# Editing a minibinder against a Chryseobacterium peptidase A2 domain protein

The target is a peptidase A2 domain-containing protein from Chryseobacterium, or possibly one domain of it: MKHVVTFLVLLFYIAVSAQKAPTILPFSLENNSIYVHCKVNETDSIKFLFDTGADGSVININSKKKVPLQIGGKSQNRGSNGTNTVDYSNHNTIQFGDIQKKEIQFTLIPYESAHFDGVFGTDLMKGKTIEINYHKKEIRFMKKATSLLIWQDMRK

The starting design is a 63-residue minibinder: VDTLAFPIDQLTPDRYKFEILASAERGGEKFEERISAEVPKDDFPREFQAGIREVIRRLEAAA

Computed backbone of the complex, before any changes:
């Protein structure tokens, strides 16, 4: 009797806490760059450069890991990547931690000598408060904060 | 830098708002720096990165 009641109360507490808990994504720090692991469509985890300077997300088509992608079209060269035509893929699903985002467009870029499989751009960061904790090496994805007081509570 | 946090909001189809807060602890003392900005969409990638660098620069100068 007591163990069943205690177990049910614990399950309720866990469920309530899970509804309010932020998504936590561990990262590695390599030469001052942040790397995280994500799943794209039905892949195993692949390594993403977490890049606050990238406005869109990328799949490195020179990666040894194959990502099942639908190629959606081609576009003209858009910057200093050294190609004249850049493919893109639409209708992708990305998963990181317990977050899943659908209908993601990836630019397909052949990075030379890169050890990452993709780039995690700001298109995946919008609409949330993101906290990078360099001591714990964790990225926290939280509901959008509108004030410093909310952000200070998230730091605890 | 111990912690970097940034809310990003799209206020209109062409305008973004962001806030960047950086904090560090040294010798038991906590240091914090903050920048907020509202920028056109086309400027957001440049201005956001510049904001992150400036917040870190201020934090390092204060510590």
């Amino acid at each position: 009797m007591k163990h069943v009641v205690t177990f049910l109360v614990l399950l309720f507490y866990i469920a309530v806490s899970a509804q309010k808990a932020p998504t936590i994504l561990p990262f590695s720090l390599e030469n001052n760059s942040i790397y995280v692991h994500c799943k794209v469509n039905e892949t195993d985890s692949i390594k993403f450069l977490f890049d606050t300077g990238a406005d869109g997300s990328v799949i490195n088509i020179n990666s040894k890991k194959k990502v099942p992608l639908q190629i959606g079209g081609k576009s003209q060269n858009r910057g200093s990547n050294g190609t004249n035509t850049v493919d893109y893929s639409n209708h992708n699903t990305i998963q990181f931690g317990d977050i899943q985002k659908k209908e993601i467009q990836f630019t397909l870029i052949p990075y030379e000598s890169a050890h990452f499989d993709g780039v995690f751009g700001t298109d995946l960061m919008k609409g949330k408060t993101i906290e990078i904790n360099y001591h714990k090496k964790e990225i926290r994805f939280m509901k959008k904060a509108t004030s410093l007081l909310i952000w200070q509570d998230m730091r605890k | 830098v111990d912690t970097l946090a940034f809310p990003i909001d799209q206020l209109t189809p062409d305008r973004y708002k962001f806030e960047i807060l950086a904090s560090a602890e040294r010798g038991g003392e906590k240091f914090e720096e903050r920048i907020s900005a509202e920028v056109p969409k086309d400027d957001f990638p440049r201005e956001f990165q510049a904001g992150i660098r400036e917040v870190i620069r201020r934090l390092e100068a204060a510590a």

The binder's first strand pairs with a target strand, making backbone hydrogen bonds to the target's Ile130 and Ile132 and to the flanking Gly127 and Tyr134. The binder's helix lies against the target's Thr122 and a loop running from Thr52 to Asp55. Its second and third strands reach the target's Lys126, Trp151 and Arg155.

Every structure and outcome here is a computed prediction, and none rests on a binding measurement. Each mutant is made from the best design so far, called the reference, and compared with it.

1. The first edit is Pro45 to Ile, in the binder's helix, where the proline rests on the target's Asp55. The modelled interface improves greatly, and this mutant becomes the reference. Isoleucine keeps that contact and adds the target's Gly53 and Thr122. A branched, nonpolar side chain probably fits the loop better, and removing proline may also help the helix.

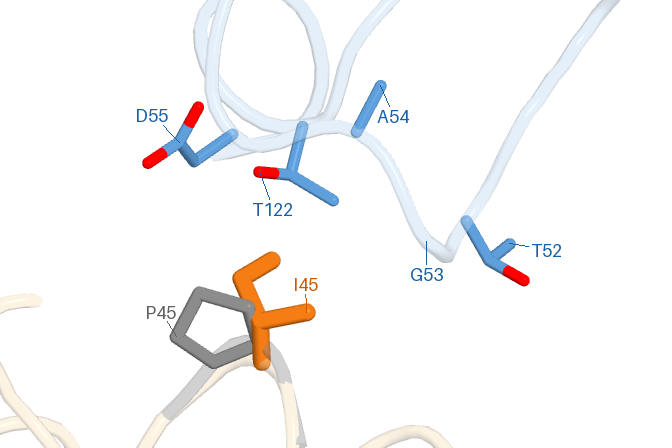
Pro45 to Ile near the target's Gly53, Asp55 and Thr122, with the old side chain gray, the new one orange and target residues blue. Here and below, any dashes link polar atoms that lie close in one sampled model; the text goes by what most predictions agree on, which may be fewer bonds.

2. Leu4 to Phe alters a first-strand residue that meets the target's Ile132 through both packing and a backbone hydrogen bond. The mutant is a far poorer predicted binder, so leucine stays. The hydrogen bond survives, but the packing goes, as does the contact between binder Val1 and target Tyr134. The rigid ring seems unable to settle where leucine does.

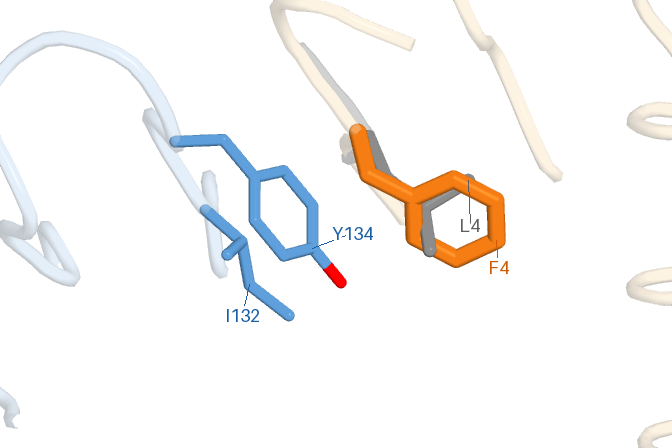
Leu4 to Phe, beside the target's Ile132 and Tyr134.

3. On the second strand, Leu21 to Ile reshapes a side chain lying against the target's Trp151. The modelled interface is essentially unchanged, and the reference stands. Isoleucine touches the same tryptophan, suggesting that either branching pattern serves here.

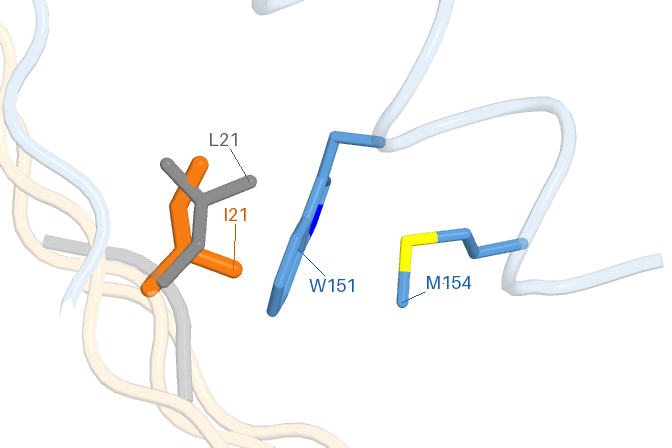
Leu21 to Ile, with the target's Trp151 and Met154.

4. Gln10 to Tyr replaces a first-strand residue that, in the reference, hydrogen bonds to the target's Lys126. The modelled interface deteriorates sharply, and the edit is dropped. Tyrosine leans on the lysine without bonding to it. Ring packing is apparently a poor substitute for an amide that can accept a hydrogen bond.

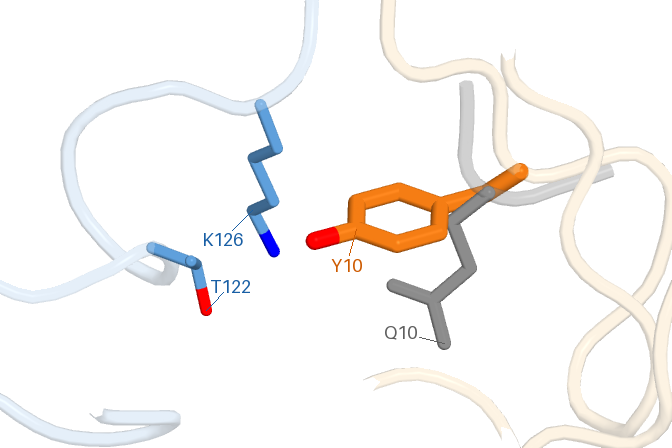
Gln10 to Tyr, near the target's Thr122 and Lys126.

5. Phe6 to Leu changes a first-strand side chain nestled among the target's Thr52, Met125, Ile130 and Ile132. The result is a poorer predicted binder and is set aside. Leucine retains only the backbone hydrogen bond to Ile130, and binder Ala5 loses touch with target Glu131. Leucine is probably too small to fill this largely nonpolar hollow.

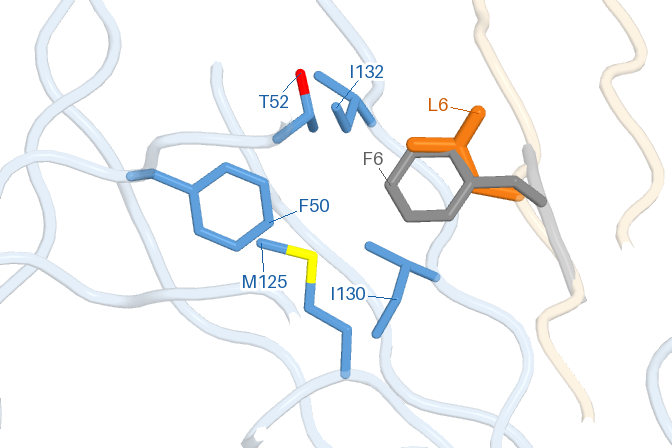
Phe6 to Leu, among the target's Phe50, Thr52, Met125, Ile130 and Ile132.

6. Glu32 to Leu removes a third-strand charge that only grazes the target's Arg155. The modelled interface comes out about level, so glutamate remains. Leucine reaches the target's Trp151, Met154 and Arg155, and other contacts form nearby, while binder Phe48 parts from target Thr122. Gains and losses may cancel, or this patch may count for little.

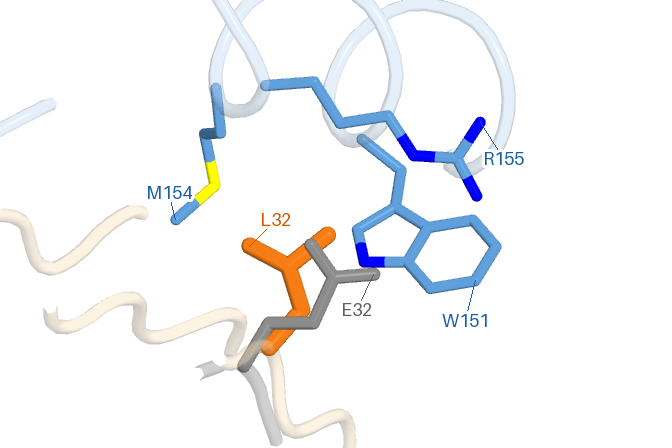
Glu32 to Leu, with the target's Trp151, Met154 and Arg155.

7. In the helix, Phe48 to Tyr adds a hydroxyl to a ring that sits against the target's Thr52 and Thr122. This mutant is a much poorer predicted binder and is discarded. It cannot be placed reliably on the target, so its contacts are unknown. The hydroxyl may have neither room nor a hydrogen-bonding partner.

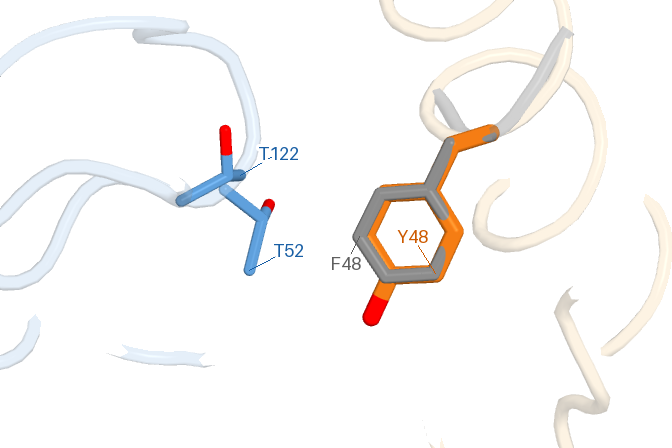
Phe48 to Tyr, laid onto the reference's pose beside the target's Thr52 and Thr122.

8. Tyr16 to Arg swaps a second-strand residue that lies along the target's Lys126 and hydrogen bonds to it. The modelled interface deteriorates severely, and tyrosine is retained. No dependable binding arrangement emerges. Plausibly, arginine both gives up the ring's packing and brings a repelling positive charge near the lysine.

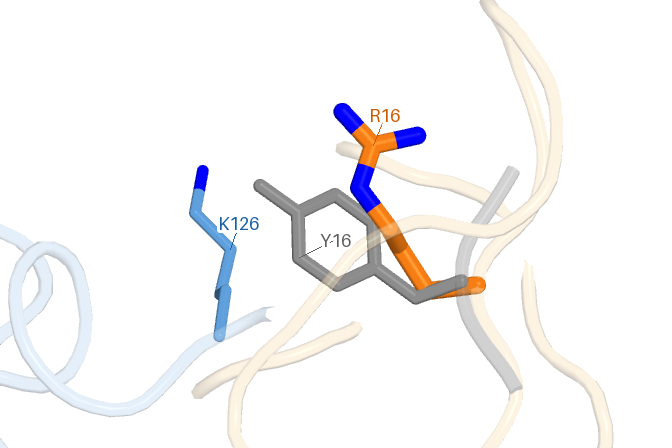
Tyr16 to Arg, superimposed on the reference's pose next to the target's Lys126.

9. Phe48 to Ser puts a small polar residue in place of the ring touching the target's Thr52 and Thr122. The mutant is a far poorer predicted binder and goes no further. Its position on the target is uncertain. Taken with the tyrosine result, this suggests a need for a large, wholly nonpolar side chain, whether for the interface or the binder's own fold.

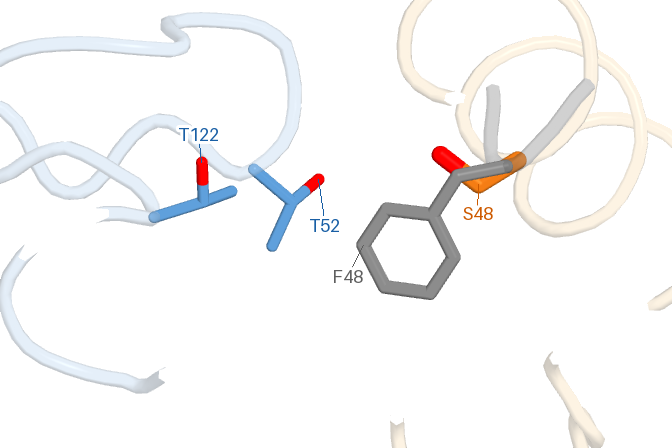
Phe48 to Ser, with the target's Thr52 and Thr122.

10. Ile45 to Tyr introduces a ring where the helix meets the target's Gly53, Asp55 and Thr122. The modelled interface deteriorates greatly, so isoleucine stays. The predicted complex is too uncertain to read contacts from, but tyrosine is likely too bulky for the space between helix and loop.

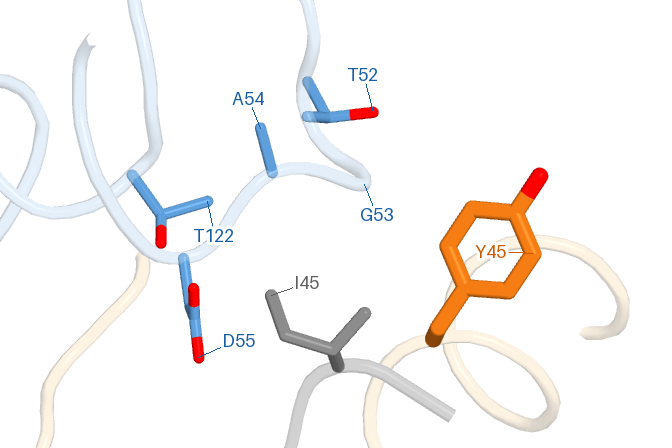
Ile45 to Tyr, by the target's Thr122 and its loop from Thr52 to Asp55.

11. Gln10 to Phe again replaces the glutamine bonded to the target's Lys126. This is a much poorer predicted binder, and the reference holds. Phenylalanine touches the lysine, but binder Ile8 and Tyr16 both lose contact with it, while binder Pro7 picks up target Lys144. Neither ring tried here keeps glutamine's hydrogen bond, a likely shared cause.

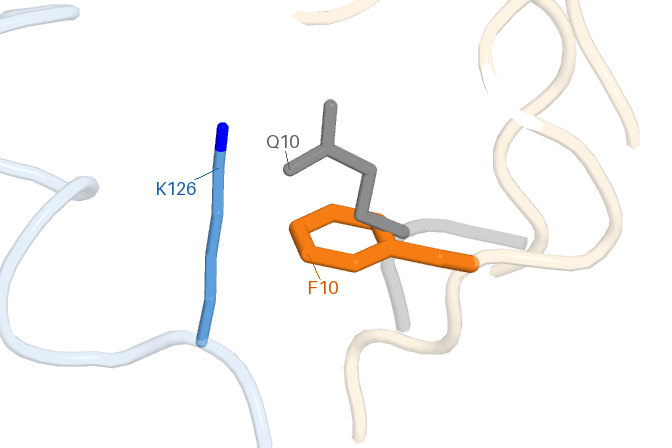
Gln10 to Phe, beside the target's Lys126.

12. Glu32 to Gly deletes the side chain that brushes the target's Arg155. The mutant is neither a better nor a poorer predicted binder to any clear degree, and it is not adopted. Glycine makes no consistent target contact, and binder Val1 slips off target Tyr134. With leucine and glycine both tolerated, position 32 appears to contribute little.

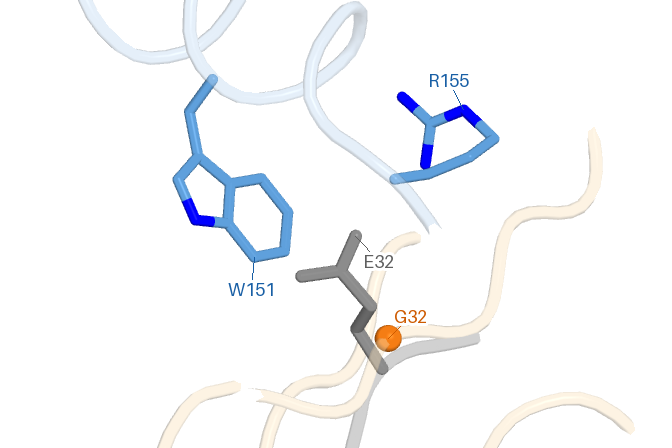
Glu32 to Gly, near the target's Trp151 and Arg155.

13. Phe6 to Tyr adds a hydroxyl to the ring surrounded by the target's Thr52, Met125, Ile130 and Ile132. The modelled interface deteriorates, and phenylalanine remains. Tyrosine keeps the backbone bond and most of the packing but loses Ile132, and binder Leu21 leaves target Trp151. The polar tip may shift the ring within its greasy surroundings.

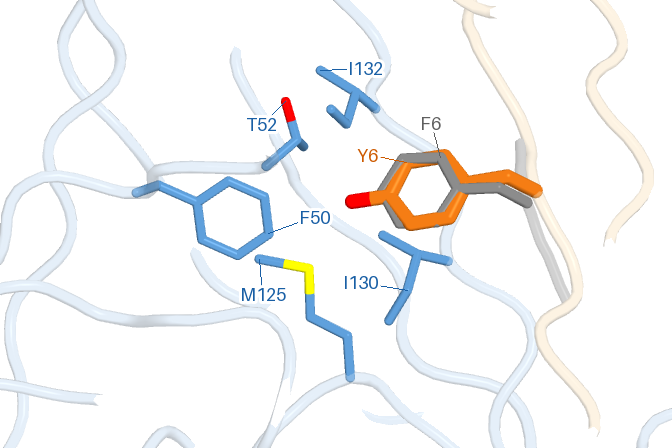
Phe6 to Tyr, among the target's Phe50, Thr52, Met125, Ile130 and Ile132.

14. Gln49 to Asp changes a helix residue that hydrogen bonds to the target's Thr52 and the backbone of Gly53, while also resting on that glycine. A far poorer predicted binder results, and the edit is dropped. Aspartate still touches Gly53 but makes neither bond, probably because it is shorter and lacks an amide donor. Binder Ile45 gains target Ala54, while binder Phe44 loses target Thr122.

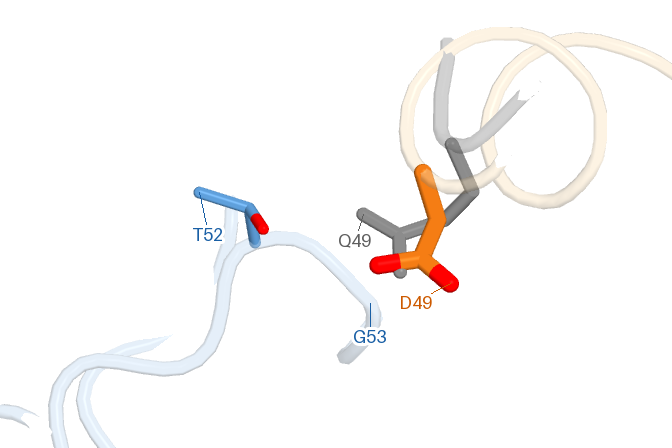
Gln49 to Asp, with the target's Thr52 and Gly53.

15. Ala5 to Ile enlarges a first-strand side chain that touches the target's Glu131. The modelled interface improves, giving a new reference with both Ile5 and Ile45. Isoleucine keeps Glu131 and extends to the target's Leu148 and Trp151, and covering these nonpolar residues is the likely benefit. Binder Ile8 also gains a backbone hydrogen bond to target Lys128, although binder Asp9 loses its salt bridge to target Lys144 and binder Leu21 loses Trp151.

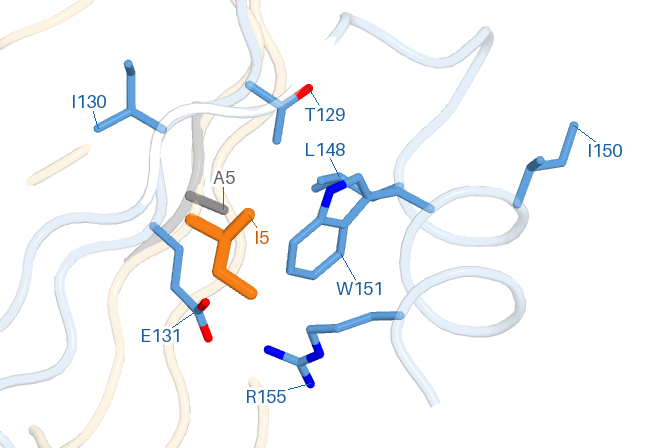
Ala5 to Ile, with target residues including Glu131, Leu148 and Trp151.

16. Pro7 to Gln replaces a first-strand proline that now lies against the target's Thr129 and Leu148. The mutant is a better predicted binder and takes over as the reference. Glutamine keeps both contacts, adds the target's Ala145, and hydrogen bonds to Thr129 and the Ala145 backbone. These bonds probably help, as may a backbone better suited to a strand. Elsewhere, the binder's Asp9 regains its salt bridge and its Glu19 bonds to target Ser147. Binder Ile8 loses its Lys128 bond and replaces Ile45 against target Thr122.

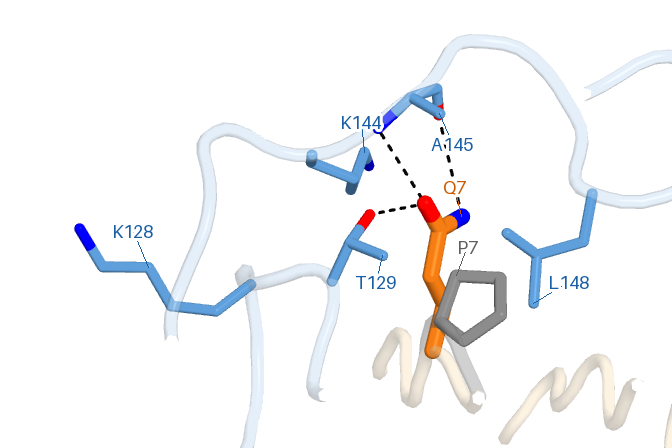
Pro7 to Gln, near the target's Thr129, Lys144, Ala145 and Leu148.

17. Ile45 to Val trims the helix side chain, which at this point touches the target's Gly53 and Asp55. The modelled interface holds about steady, and isoleucine is kept. Valine makes the same contacts, and binder Gln49 gains packing against target Thr52. A compact, branched side chain seems to be enough.

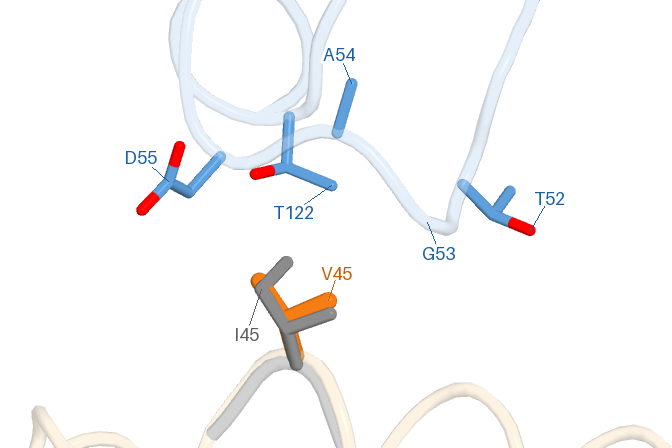
Ile45 to Val, with the target's Thr52, Gly53, Asp55 and Thr122.

18. Thr3 to Lys puts a positive charge on the first strand, where threonine contacts the target's Glu131. The mutant is a comparable predicted binder, so the reference is unchanged. Lysine touches the target's Glu131 and Asn133 and forms a salt bridge with its Asp153. The cost of pulling a flexible, charged side chain away from water may offset that gain.

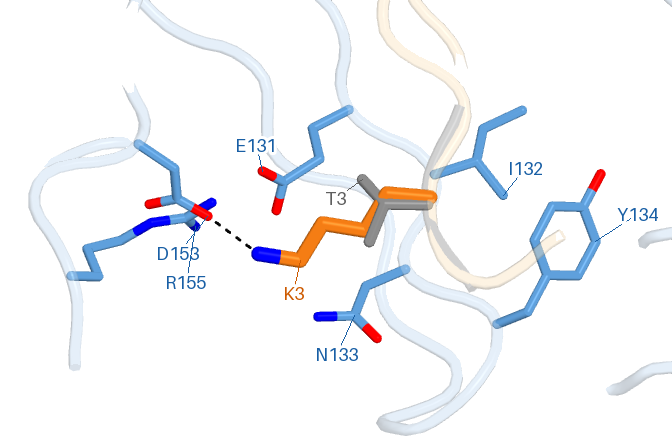
Thr3 to Lys, beside the target's Glu131, Asn133 and Asp153.

The best design overall is mutant 16, which combines Pro45 to Ile, Ala5 to Ile and Pro7 to Gln. It is a far better predicted binder than the starting design, and its interface is modelled with confidence.

Its sequence is: VDTLIFQIDQLTPDRYKFEILASAERGGEKFEERISAEVPKDDFIREFQAGIREVIRRLEAAA

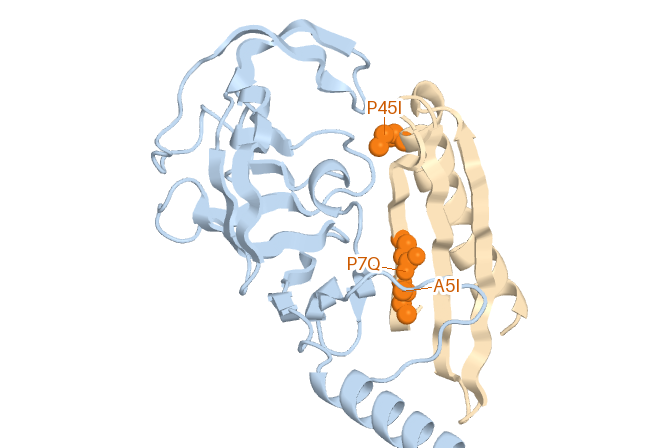
The final complex, with the target pale blue, the binder pale orange and the side chains that differ from the start as orange spheres.

The predictions favor a binder that pairs a strand with the target's Ile130 and Ile132 and carries closely fitted side chains along it. That means leucine at binder position 4, phenylalanine in the hollow at 6, a nonpolar residue at 5 large enough to reach the target's Leu148 and Trp151, and a hydrogen-bonding glutamine at 7. Around the target's Lys126, they favor keeping the binder's Gln10 and Tyr16. On the helix, they favor isoleucine or valine at 45, phenylalanine at 48 and glutamine at 49, all facing the target loop that begins at Thr52.

The predictions disfavor the aromatic rings tried at binder positions 4, 10 and 45, proline at 45, arginine at 16 and aspartate at 49. They also disfavor shrinking Phe6 or Phe48, or adding a hydroxyl to either. Positions 3, 21 and 32 tolerate the edits tried, but extra contacts at 3 and 32 bring no clear predicted gain.